# A nanobody against a bacterial ABC transporter domain

The nanobody covers a largely hydrophobic surface of a bacterial ABC transporter domain-containing protein. Leucines and phenylalanines from helices, strands and loops form the patch, and charged side chains lie alongside them.

Target sequence: MADSHDSSVVVSEALRADDLGKRVPLPSGELTILDGVGFTIAKGEAVAIVGASGSGKSTLLSLLAGLDVPSQGRVLLDGAALSALDEDGRARVRGEKVGFVFQSFQLLPSLTALENVMLPLELRGDDDAEGPARAILSQVGLGERLGHYPRQLSGGEQQRVALARAFVTRPAVLFADEPTGNLDTTTGQAIVELLFKLNRDAGTTLVLVTHDERLAARCGRILRLDGGRLVKA

Starting nanobody (VHH): QVQLVESGGGLVQPGGSLRLSCVASGFTSTIVMDNWFRQAPGKEREFVAGVIWKLGRTYYADSVKGRFTVSRDDAKNTVYLQMNSLKPEDTGVYYCKRYDFQGIIQLWGQGTQVTVSS

Predicted complex (target, then binder):
């Protein structure tokens, strides 16, 4: 029996930043890292956040993902106001609604590829973690490597496992932080193609943080950060 | 402020036992996994044992299976590594690492020295 998924009359934001700011203390006063950042990201959108080193893009990512607390303003992640939550609450939202892909892969070395991808589903209490994990590992081209440990995998293969792990839960938002930074150009291009294919196929909202303008141009929107502020196009 | 502190290392003869502790302070209930790693002089850090708190699932490197046991005490926010039948090749600095399943939060302890020598 198929359920209807049509909610066309409801406009849902995957992510919203309202007057978002971050300041850090210095001996001589405060340093403003972010100042008055505001935007919305619709469900299913692929958005790049670009900026030079020191522009605040890593800080912005941390605030959007609930890893850090803003000095002013707020973040809503799939309807959850992160500023209304304590650290336990933000961690719960991250576990339920967020997927991450990092430059350095972050795979659990004691687990096989299959086990790494199964783990988020097992922690969620799913009765069948293996079926979905096998399916998405096949989608990323690792159907023949399910039993391999990270040390038996190339960097590109490890990143494919990380992508599979990030998508297997169907998170509300996937953050990718310099996802090709540790890969050669050819391998990196393949990972990029796979990332956008998984985004399109799953409909997951993608937020890509990068300094690579060619990679950013693959997204439907680019948010430019300069000196802690969004720059008008 | 979150800290991990290992203790329980020392000098022991081959065949002996030690129990390592890793105590966490300032942590929330959202950290899901604790691992033990070790590093011998001139070698890279290697995985030894781990536990996934919510699932109760434990993992061991082949070189320590049957000799080492990882356990935890929720009330003390402490993870233990019981090391039996110690061998000279178990010598090294032992580190605990705590993190979530996606690797977003990762914390290392400072290490405790284990020396197995006759």
């Amino acid at each position: 029996m198929a359920d209807s998924h049509d909610s066309s009359v409801v406009v849902s934001e995957a992510l919203r930043a309202d007057d978002l700011g971050k300041r850090v203390p210095l001996p001589s006063g405060e340093l403003t890292i972010l100042d008055g950042v505001g935007f919305t990201i619709a469900k299913g959108e692929a958005v790049a956040i670009v900026g030079a080193s020191g522009s605040g893009k890593s800080t912005l990512l941390s605030l959007l993902a609930g890893l850090d607390v803003p000095s002013q303003g707020r973040v809503l992640l799939d309807g959850a106001a992160l500023s209304a939550l304590d650290e336990d609450g933000r961690a719960r939202v991250r576990g339920e609604k967020v997927g991450f892909v990092f430059q350095s892969f972050q795979l659990l070395p004691s687990l096989t590829a299959l086990e790494n991808v199964m783990l988020p589903l097992e922690l969620r209490g799913d009765d069948d973690a293996e079926g979905p994990a096998r399916a998405i590992l096949s989608q990323v081209g690792l159907g023949e490597r399910l039993g391999h440990y990270p040390r038996q995998l190339s960097g590109g293969e490890q990143q494919r496992v990380a992508l599979a792990r990030a998508f297997v839960t169907r998170p509300a938002v996937l953050f990718a932080d310099e996802p090709t930074g540790n890969l050669d150009t050819t391998t990196g291009q393949a990972i990029v193609e796979l990332l956008f294919k998984l985004n399109r196929d799953a409909g997951t909202t993608l937020v890509l943080v990068t300094h690579d303008e060619r990679l950013a141009a693959r997204c439907g929107r680019i948010l430019r950060l300069d000196g802690g502020r969004l720059v008008k196009a | 402020q979150v800290q991990l502190v290992e203790s329980g290392g020392g000098l022991v003869q081959p065949g002996g036992s030690l129990r390592l502790s890793c105590v966490a302070s300032g942590f929330t209930s959202t950290i899901v996994m604790d691992n033990w790693f070790r590093q011998a002089p001139g070698k890279e850090r290697e995985f030894v044992a781990g536990v996934i708190w919510k699932l109760g699932r434990t993992y061991y490197a082949d070189s320590v299976k049957g000799r080492f046991t990882v356990s935890r005490d929720d009330a003390k926010n402490t993870v233990y590594l019981q090391m039996n039948s110690l061998k000279p090749e178990d010598t090294g600095v032992y580190y605990c690492k705590r993190y979530d399943f996606q690797g977003i939060i990762q914390l290392w302890g400072q290490g405790t020295q284990v020396t197995v020598s006759s």

Residues are numbered sequentially along each chain, not by an antibody scheme. All structures and binding effects are predictions, so experiments could show something different. Each candidate is built on the running best, initially the starting design, and compared with it.

## CDR3 and the target's polar groups

The first candidate, Q102D+Q106E in CDR3, makes the modelled interaction weaker. Binder Q102 hydrogen-bonds to the backbone of target V98 and F100, whereas aspartate forms a salt bridge with target R94. Binder Q106 hydrogen-bonds to the target's own Q106, which glutamate only grazes. Both replacements remove an amide donor, and either could be responsible.

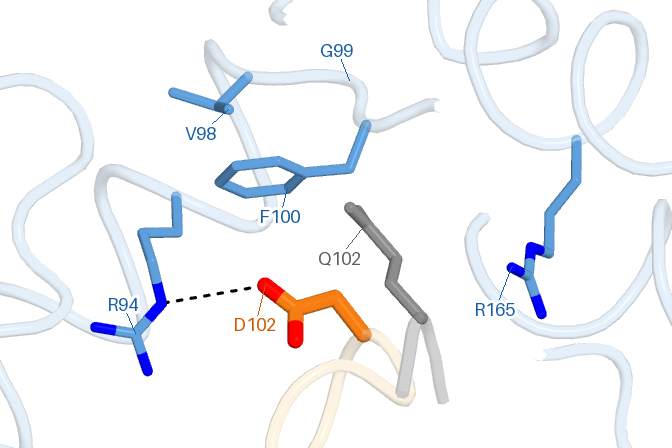
Binder Q102D is shown with target R94, V98, F100 and R165, the old side chain in gray, the new one in orange and target residues in blue. Here and below, any dashes link polar atoms that lie close in one sampled model; some don't hold up in repeat predictions, and the text doesn't count them.

With S29T+Y99R, predicted binding is about the same, and the starting design stays. In CDR1, serine and threonine alike just brush target D88. In CDR3, arginine keeps the tyrosine's contact with target L108 and adds a hydrogen bond to the backbone of target Q106. It also brings positive charge near target R165, which may cancel that gain.

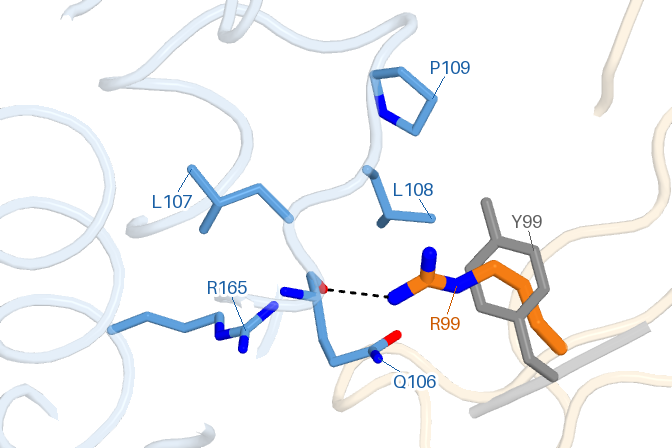
Binder Y99R is shown with target Q106, L108 and R165.

## CDR2 at target L119

I52V in CDR2 is computed to be unfavorable. Isoleucine rests against target L119, while valine, one carbon smaller, hardly reaches it. Since this is the only replacement, the result suggests that this hydrophobic contact needs isoleucine's full reach.

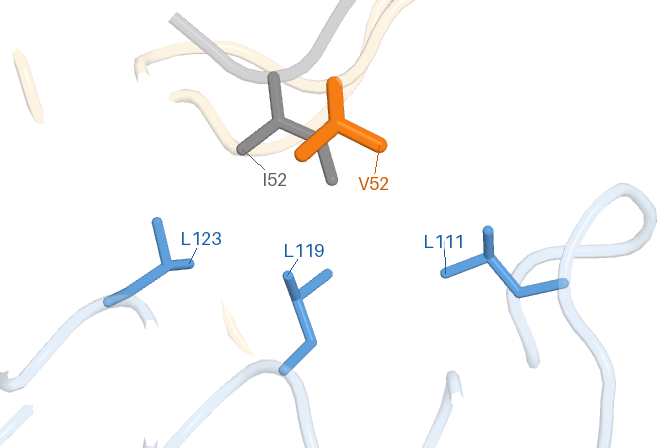
Binder I52V is shown with target L111, L119 and L123.

## CDR3 along the helix bearing target R94

Q102D alone gives weaker predicted binding. The binder again exchanges its hydrogen bonds to the backbone of target V98 and F100 for a salt bridge with target R94. The ion pair apparently does not repay that loss, so this replacement could account for at least part of the first candidate's result.

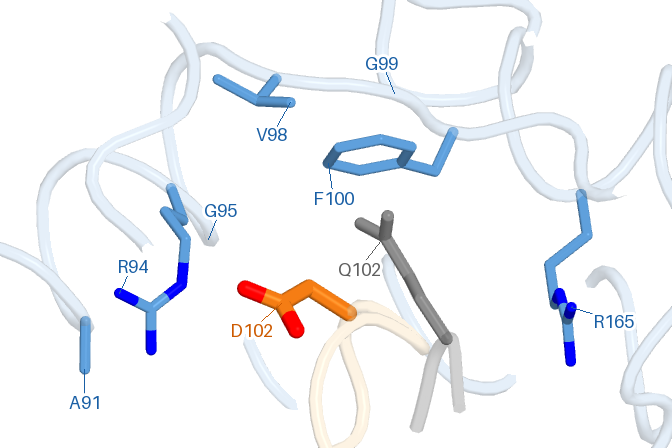
Binder Q102D is shown with target A91, R94, V98 and F100.

Q102D+G103R is expected to be a stronger binder and becomes the running best. Binder G103 only skims target Q106, but arginine lies against target E87 and forms salt bridges with target E87 and D88. The pose shifts, leaving binder D102 against target A91, with a backbone hydrogen bond to target R94. Binder I31 also gains contact with target L123, and binder F101 with target L108. Because Q102D alone is unfavorable, the gain points to G103R, probably through charge pairing and the altered pose.

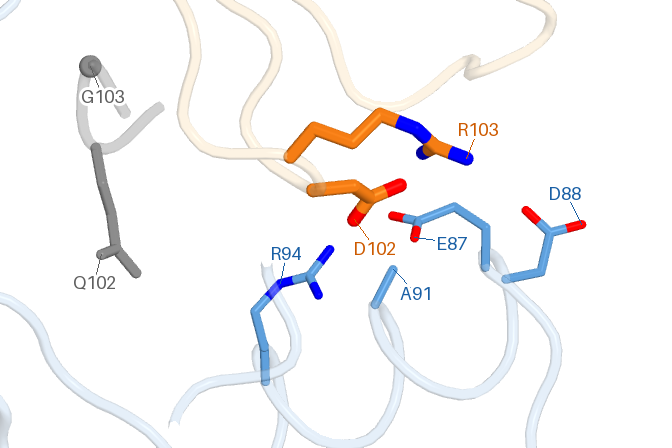
Binder Q102D+G103R is shown with target E87, D88, A91 and R94, with the old binder laid onto the new pose.

## CDR2 and CDR3 around the hydrophobic patch

I52F+D102V makes the modelled interaction much weaker. Locally little looks amiss: phenylalanine touches target L119 and L123, and valine preserves the contact with target A91 and the backbone bond to target R94. However, binder K54 and L55 lose their packing against target L123, as does binder R103 against target E87. The bulky ring may displace its CDR2 neighbours, though its effect cannot be separated from the valine's.

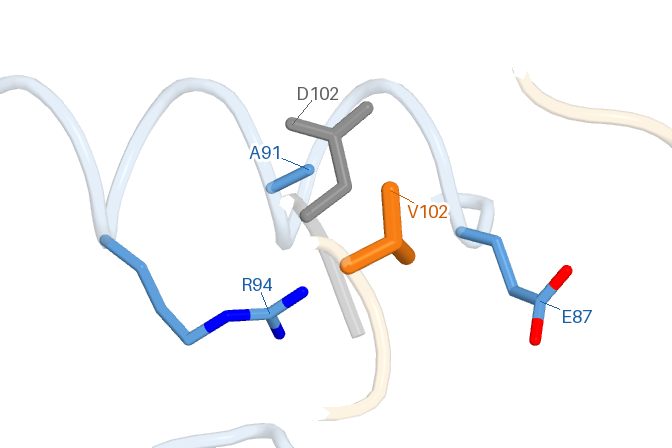
Binder D102V is shown with target E87, A91 and R94.

For F101W+I104P in CDR3, predicted binding is weaker. Binder F101 spans target L108, L119 and L123, of which tryptophan keeps only L123. Binder I104 nestles against target L67, F100 and F102, of which proline keeps only F102, while adding a backbone hydrogen bond to target Q106. Binder D102 reverts to its salt bridge with target R94, and binder Y99 gains contact with target P109. The reduced hydrophobic coverage likely outweighs these additions.

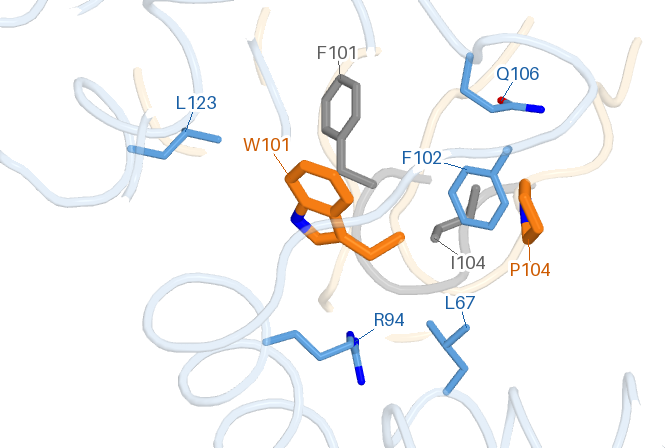
Binder F101W+I104P is shown with target L67, F102, Q106 and L123, with the old binder laid onto the new pose.

Y99D+D102E is computed to be favorable, and both replacements are carried forward. Their own partners are unchanged: binder D99 still meets target L108, and binder E102 keeps target A91 and the backbone bond to target R94. The difference appears nearby, where binder F101, I104 and Q106 all gain contact with target F105. CDR3 seems to settle more closely around that ring, although neither replacement can be credited alone.

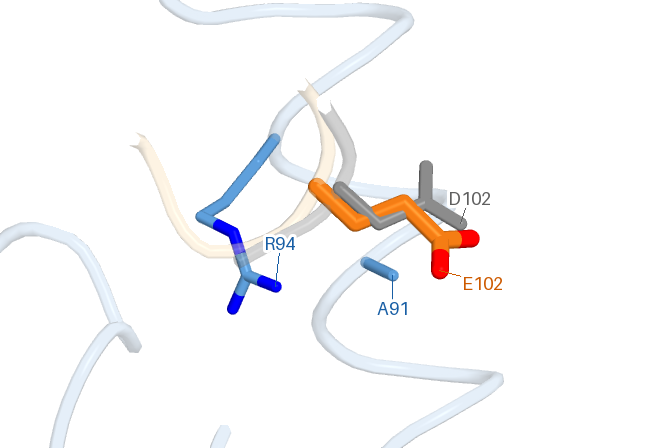
Binder D102E is shown with target A91 and R94.

The CDR2 candidate I52L+K54I is expected to be a much weaker binder. Leucine matches isoleucine in size but branches differently, and it scarcely meets target L119. Binder K54 lies along target L123 and hydrogen-bonds to its backbone, while isoleucine loses the bond and nearly all the contact. The CDR3 contacts with target F105 also vanish, and binder E102 comes near the like charge of target D88, suggesting a disturbance that spreads beyond CDR2.

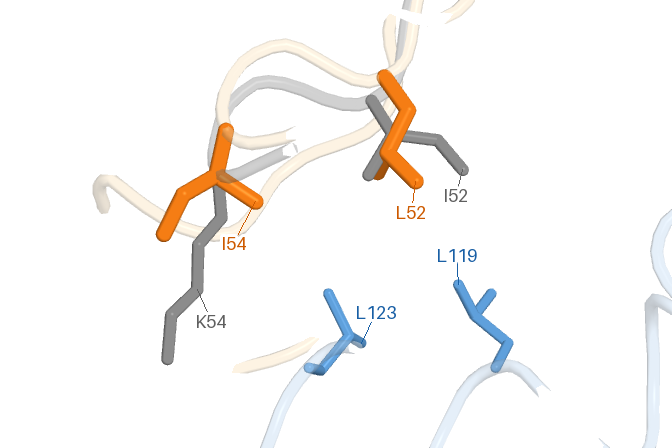
Binder I52L+K54I is shown with target L119 and L123.

With E102Y, the modelled interaction gets much weaker. Tyrosine gives up target A91 and the backbone bond to target R94, and sits against target F100 instead. The pose shifts, separating binder F101 from target F105 and L108, and binder framework residue F37 from target P109. Accommodating the ring appears to cost more than its new contact provides.

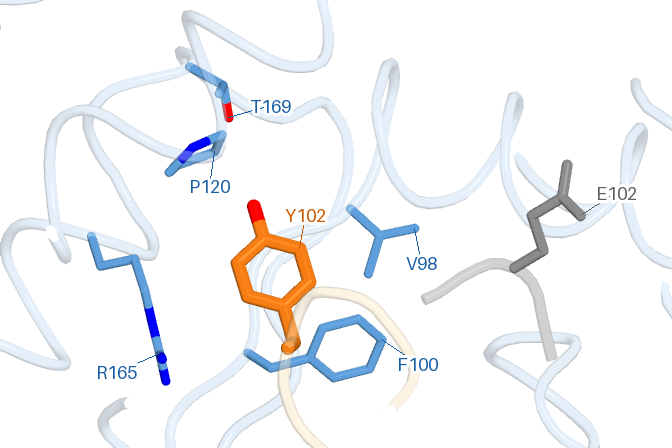
Binder E102Y is shown with target V98, F100 and R165, with the old binder laid onto the new pose.

R103H+I104Y weakens predicted binding. Histidine, shorter than arginine and mostly neutral, offers target E87 a hydrogen bond in place of packing and a salt bridge. Tyrosine retains target L67, F100 and F102 but misses target F105. Binder F101 and Q106 lose that ring too, and the latter loses its bond to the backbone of target Q106. Either the missing charge or the looser fit could explain the result.

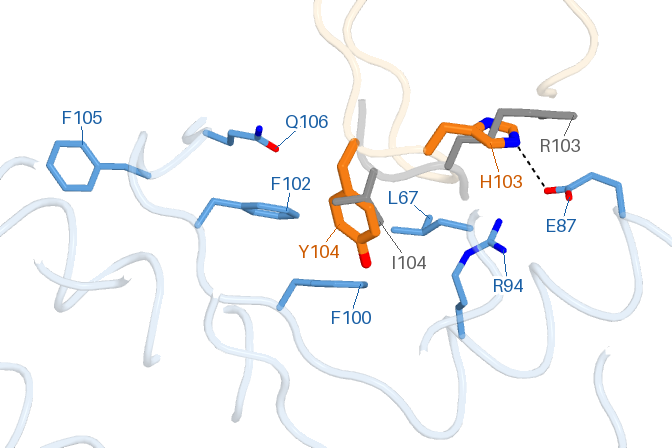
Binder R103H+I104Y is shown with target L67, E87, F100, F102 and F105.

## CDR2 beside target S110 and L111

Y59I strengthens the modelled interaction and joins the running best. Tyrosine leans on target L111, whereas isoleucine makes only glancing contact with target S110 and L111. Binder M33 also loses its contact with target L111. The contacts do not explain this gain.

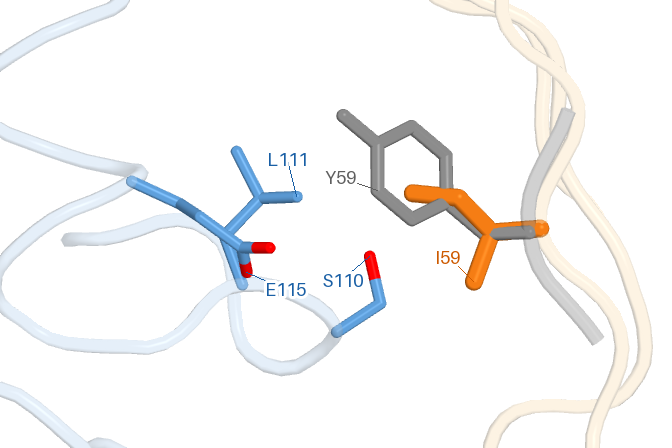
Binder Y59I is shown with target S110, L111 and E115.

## Contacts around target E87, F105 and L123

R103Y+Q106Y is computed to be strongly unfavorable. Binder Y103 lies against target L67 and R94, giving up arginine's salt bridge with target E87. Binder Y106 still touches and hydrogen-bonds to target Q106, but loses target F105, as does binder F101. Binder E102 also loses its backbone bond to target R94. The new packing, including binder T30 against target A91, seems a poor substitute for the charge pair and the earlier CDR3 fit.

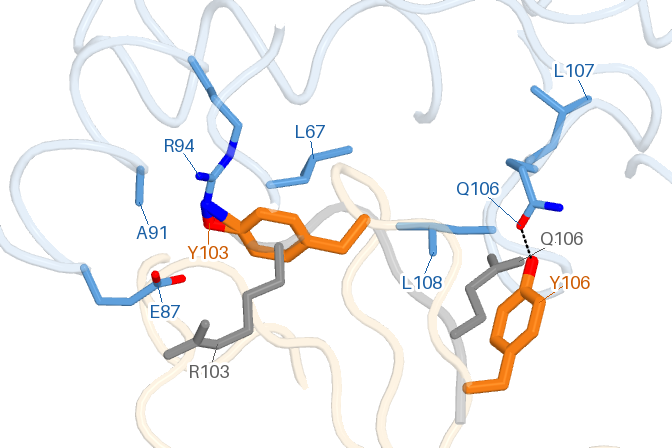
Binder R103Y+Q106Y is shown with target L67, E87, R94 and Q106.

After K54M+I59L, predicted binding is much weaker. Methionine preserves lysine's contact with target L123, but its side chain cannot donate the hydrogen bond to that residue's backbone. Binder L59, like I59, hardly engages target S110 and L111. Elsewhere, binder I52 loses target L119, and binder F101 and I104 lose target F105. The lysine's bond may help hold both loops in place, though K54 is never replaced alone.

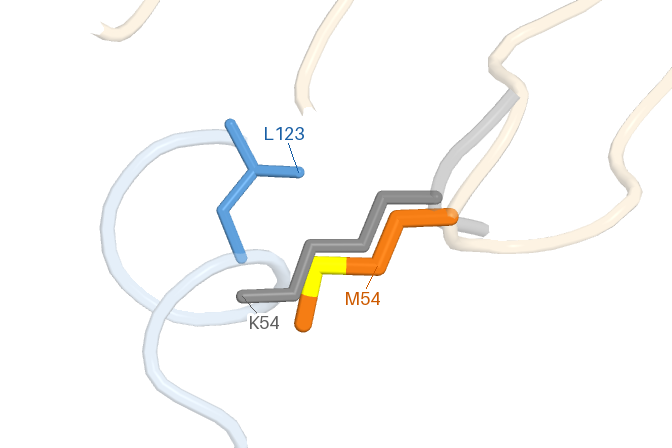
Binder K54M is shown with target L123.

I52A+R103N is expected to give a much weaker binder. Its placement on the target is too uncertain for new contacts to be described. Alanine probably cannot reach target L119 as isoleucine does, and neutral asparagine cannot reproduce the salt bridge with target E87, so both loops may lose an anchor at once.

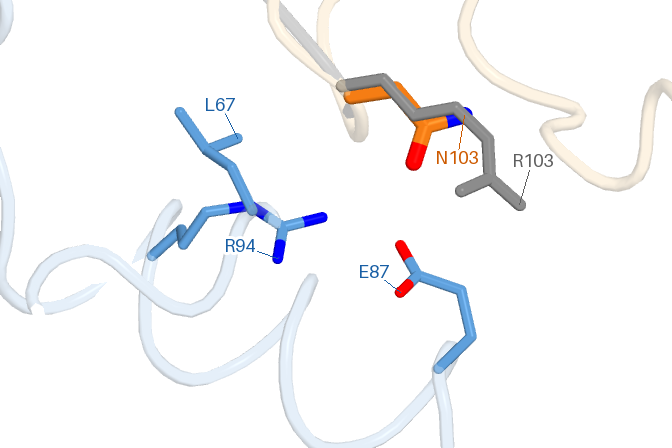
Binder R103N is shown with target L67, E87 and R94, with the variant laid onto the earlier design's pose.

## The whole interface

The best design overall carries Y59I+Y99D+Q102E+G103R. Its predicted binding is much stronger than that of the starting design, and its interface is modelled with confidence.

Final nanobody: QVQLVESGGGLVQPGGSLRLSCVASGFTSTIVMDNWFRQAPGKEREFVAGVIWKLGRTIYADSVKGRFTVSRDDAKNTVYLQMNSLKPEDTGVYYCKRDDFERIIQLWGQGTQVTVSS

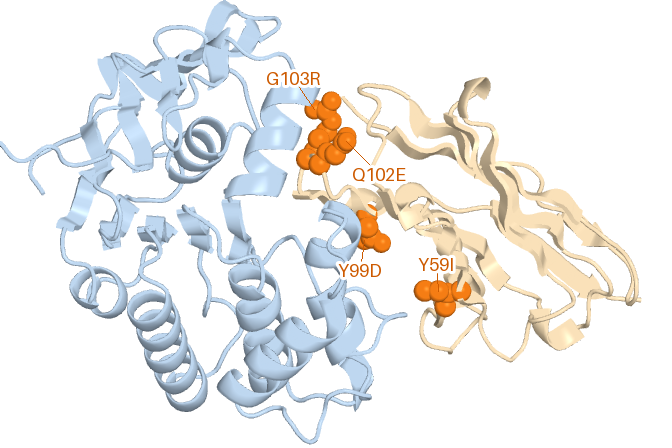
The final complex is shown with the target in pale blue, the binder in pale orange and the side chains that differ from the start as orange spheres.

The predictions favor a CDR3 that fits closely over the hydrophobic patch. Binder F101 covers target F105, L108, L119 and L123, while binder I104 covers target L67, F100, F102 and F105. Binder Q106 adds contact with target F105 and a hydrogen bond to the neighbouring backbone. Beside them, the favored binder has arginine at 103 facing target E87, with aspartate at 99 and glutamate at 102, which are supported only as a pair.

In CDR2, the predictions favor isoleucine at 52 against target L119, lysine at 54 bonding to the backbone of target L123, and isoleucine over tyrosine at 59. Binder L55 and R57 engage target E122 through packing and a salt bridge respectively, but neither is varied.

The clearest replacements to avoid are valine at binder position 52, tyrosine at 102, and aspartate at 102 without the adjacent arginine. On the less direct evidence of paired replacements, predicted binding also suffers from removing binder K54 or R103, or from reshaping the hydrophobic side chains at binder positions 52, 101 and 104.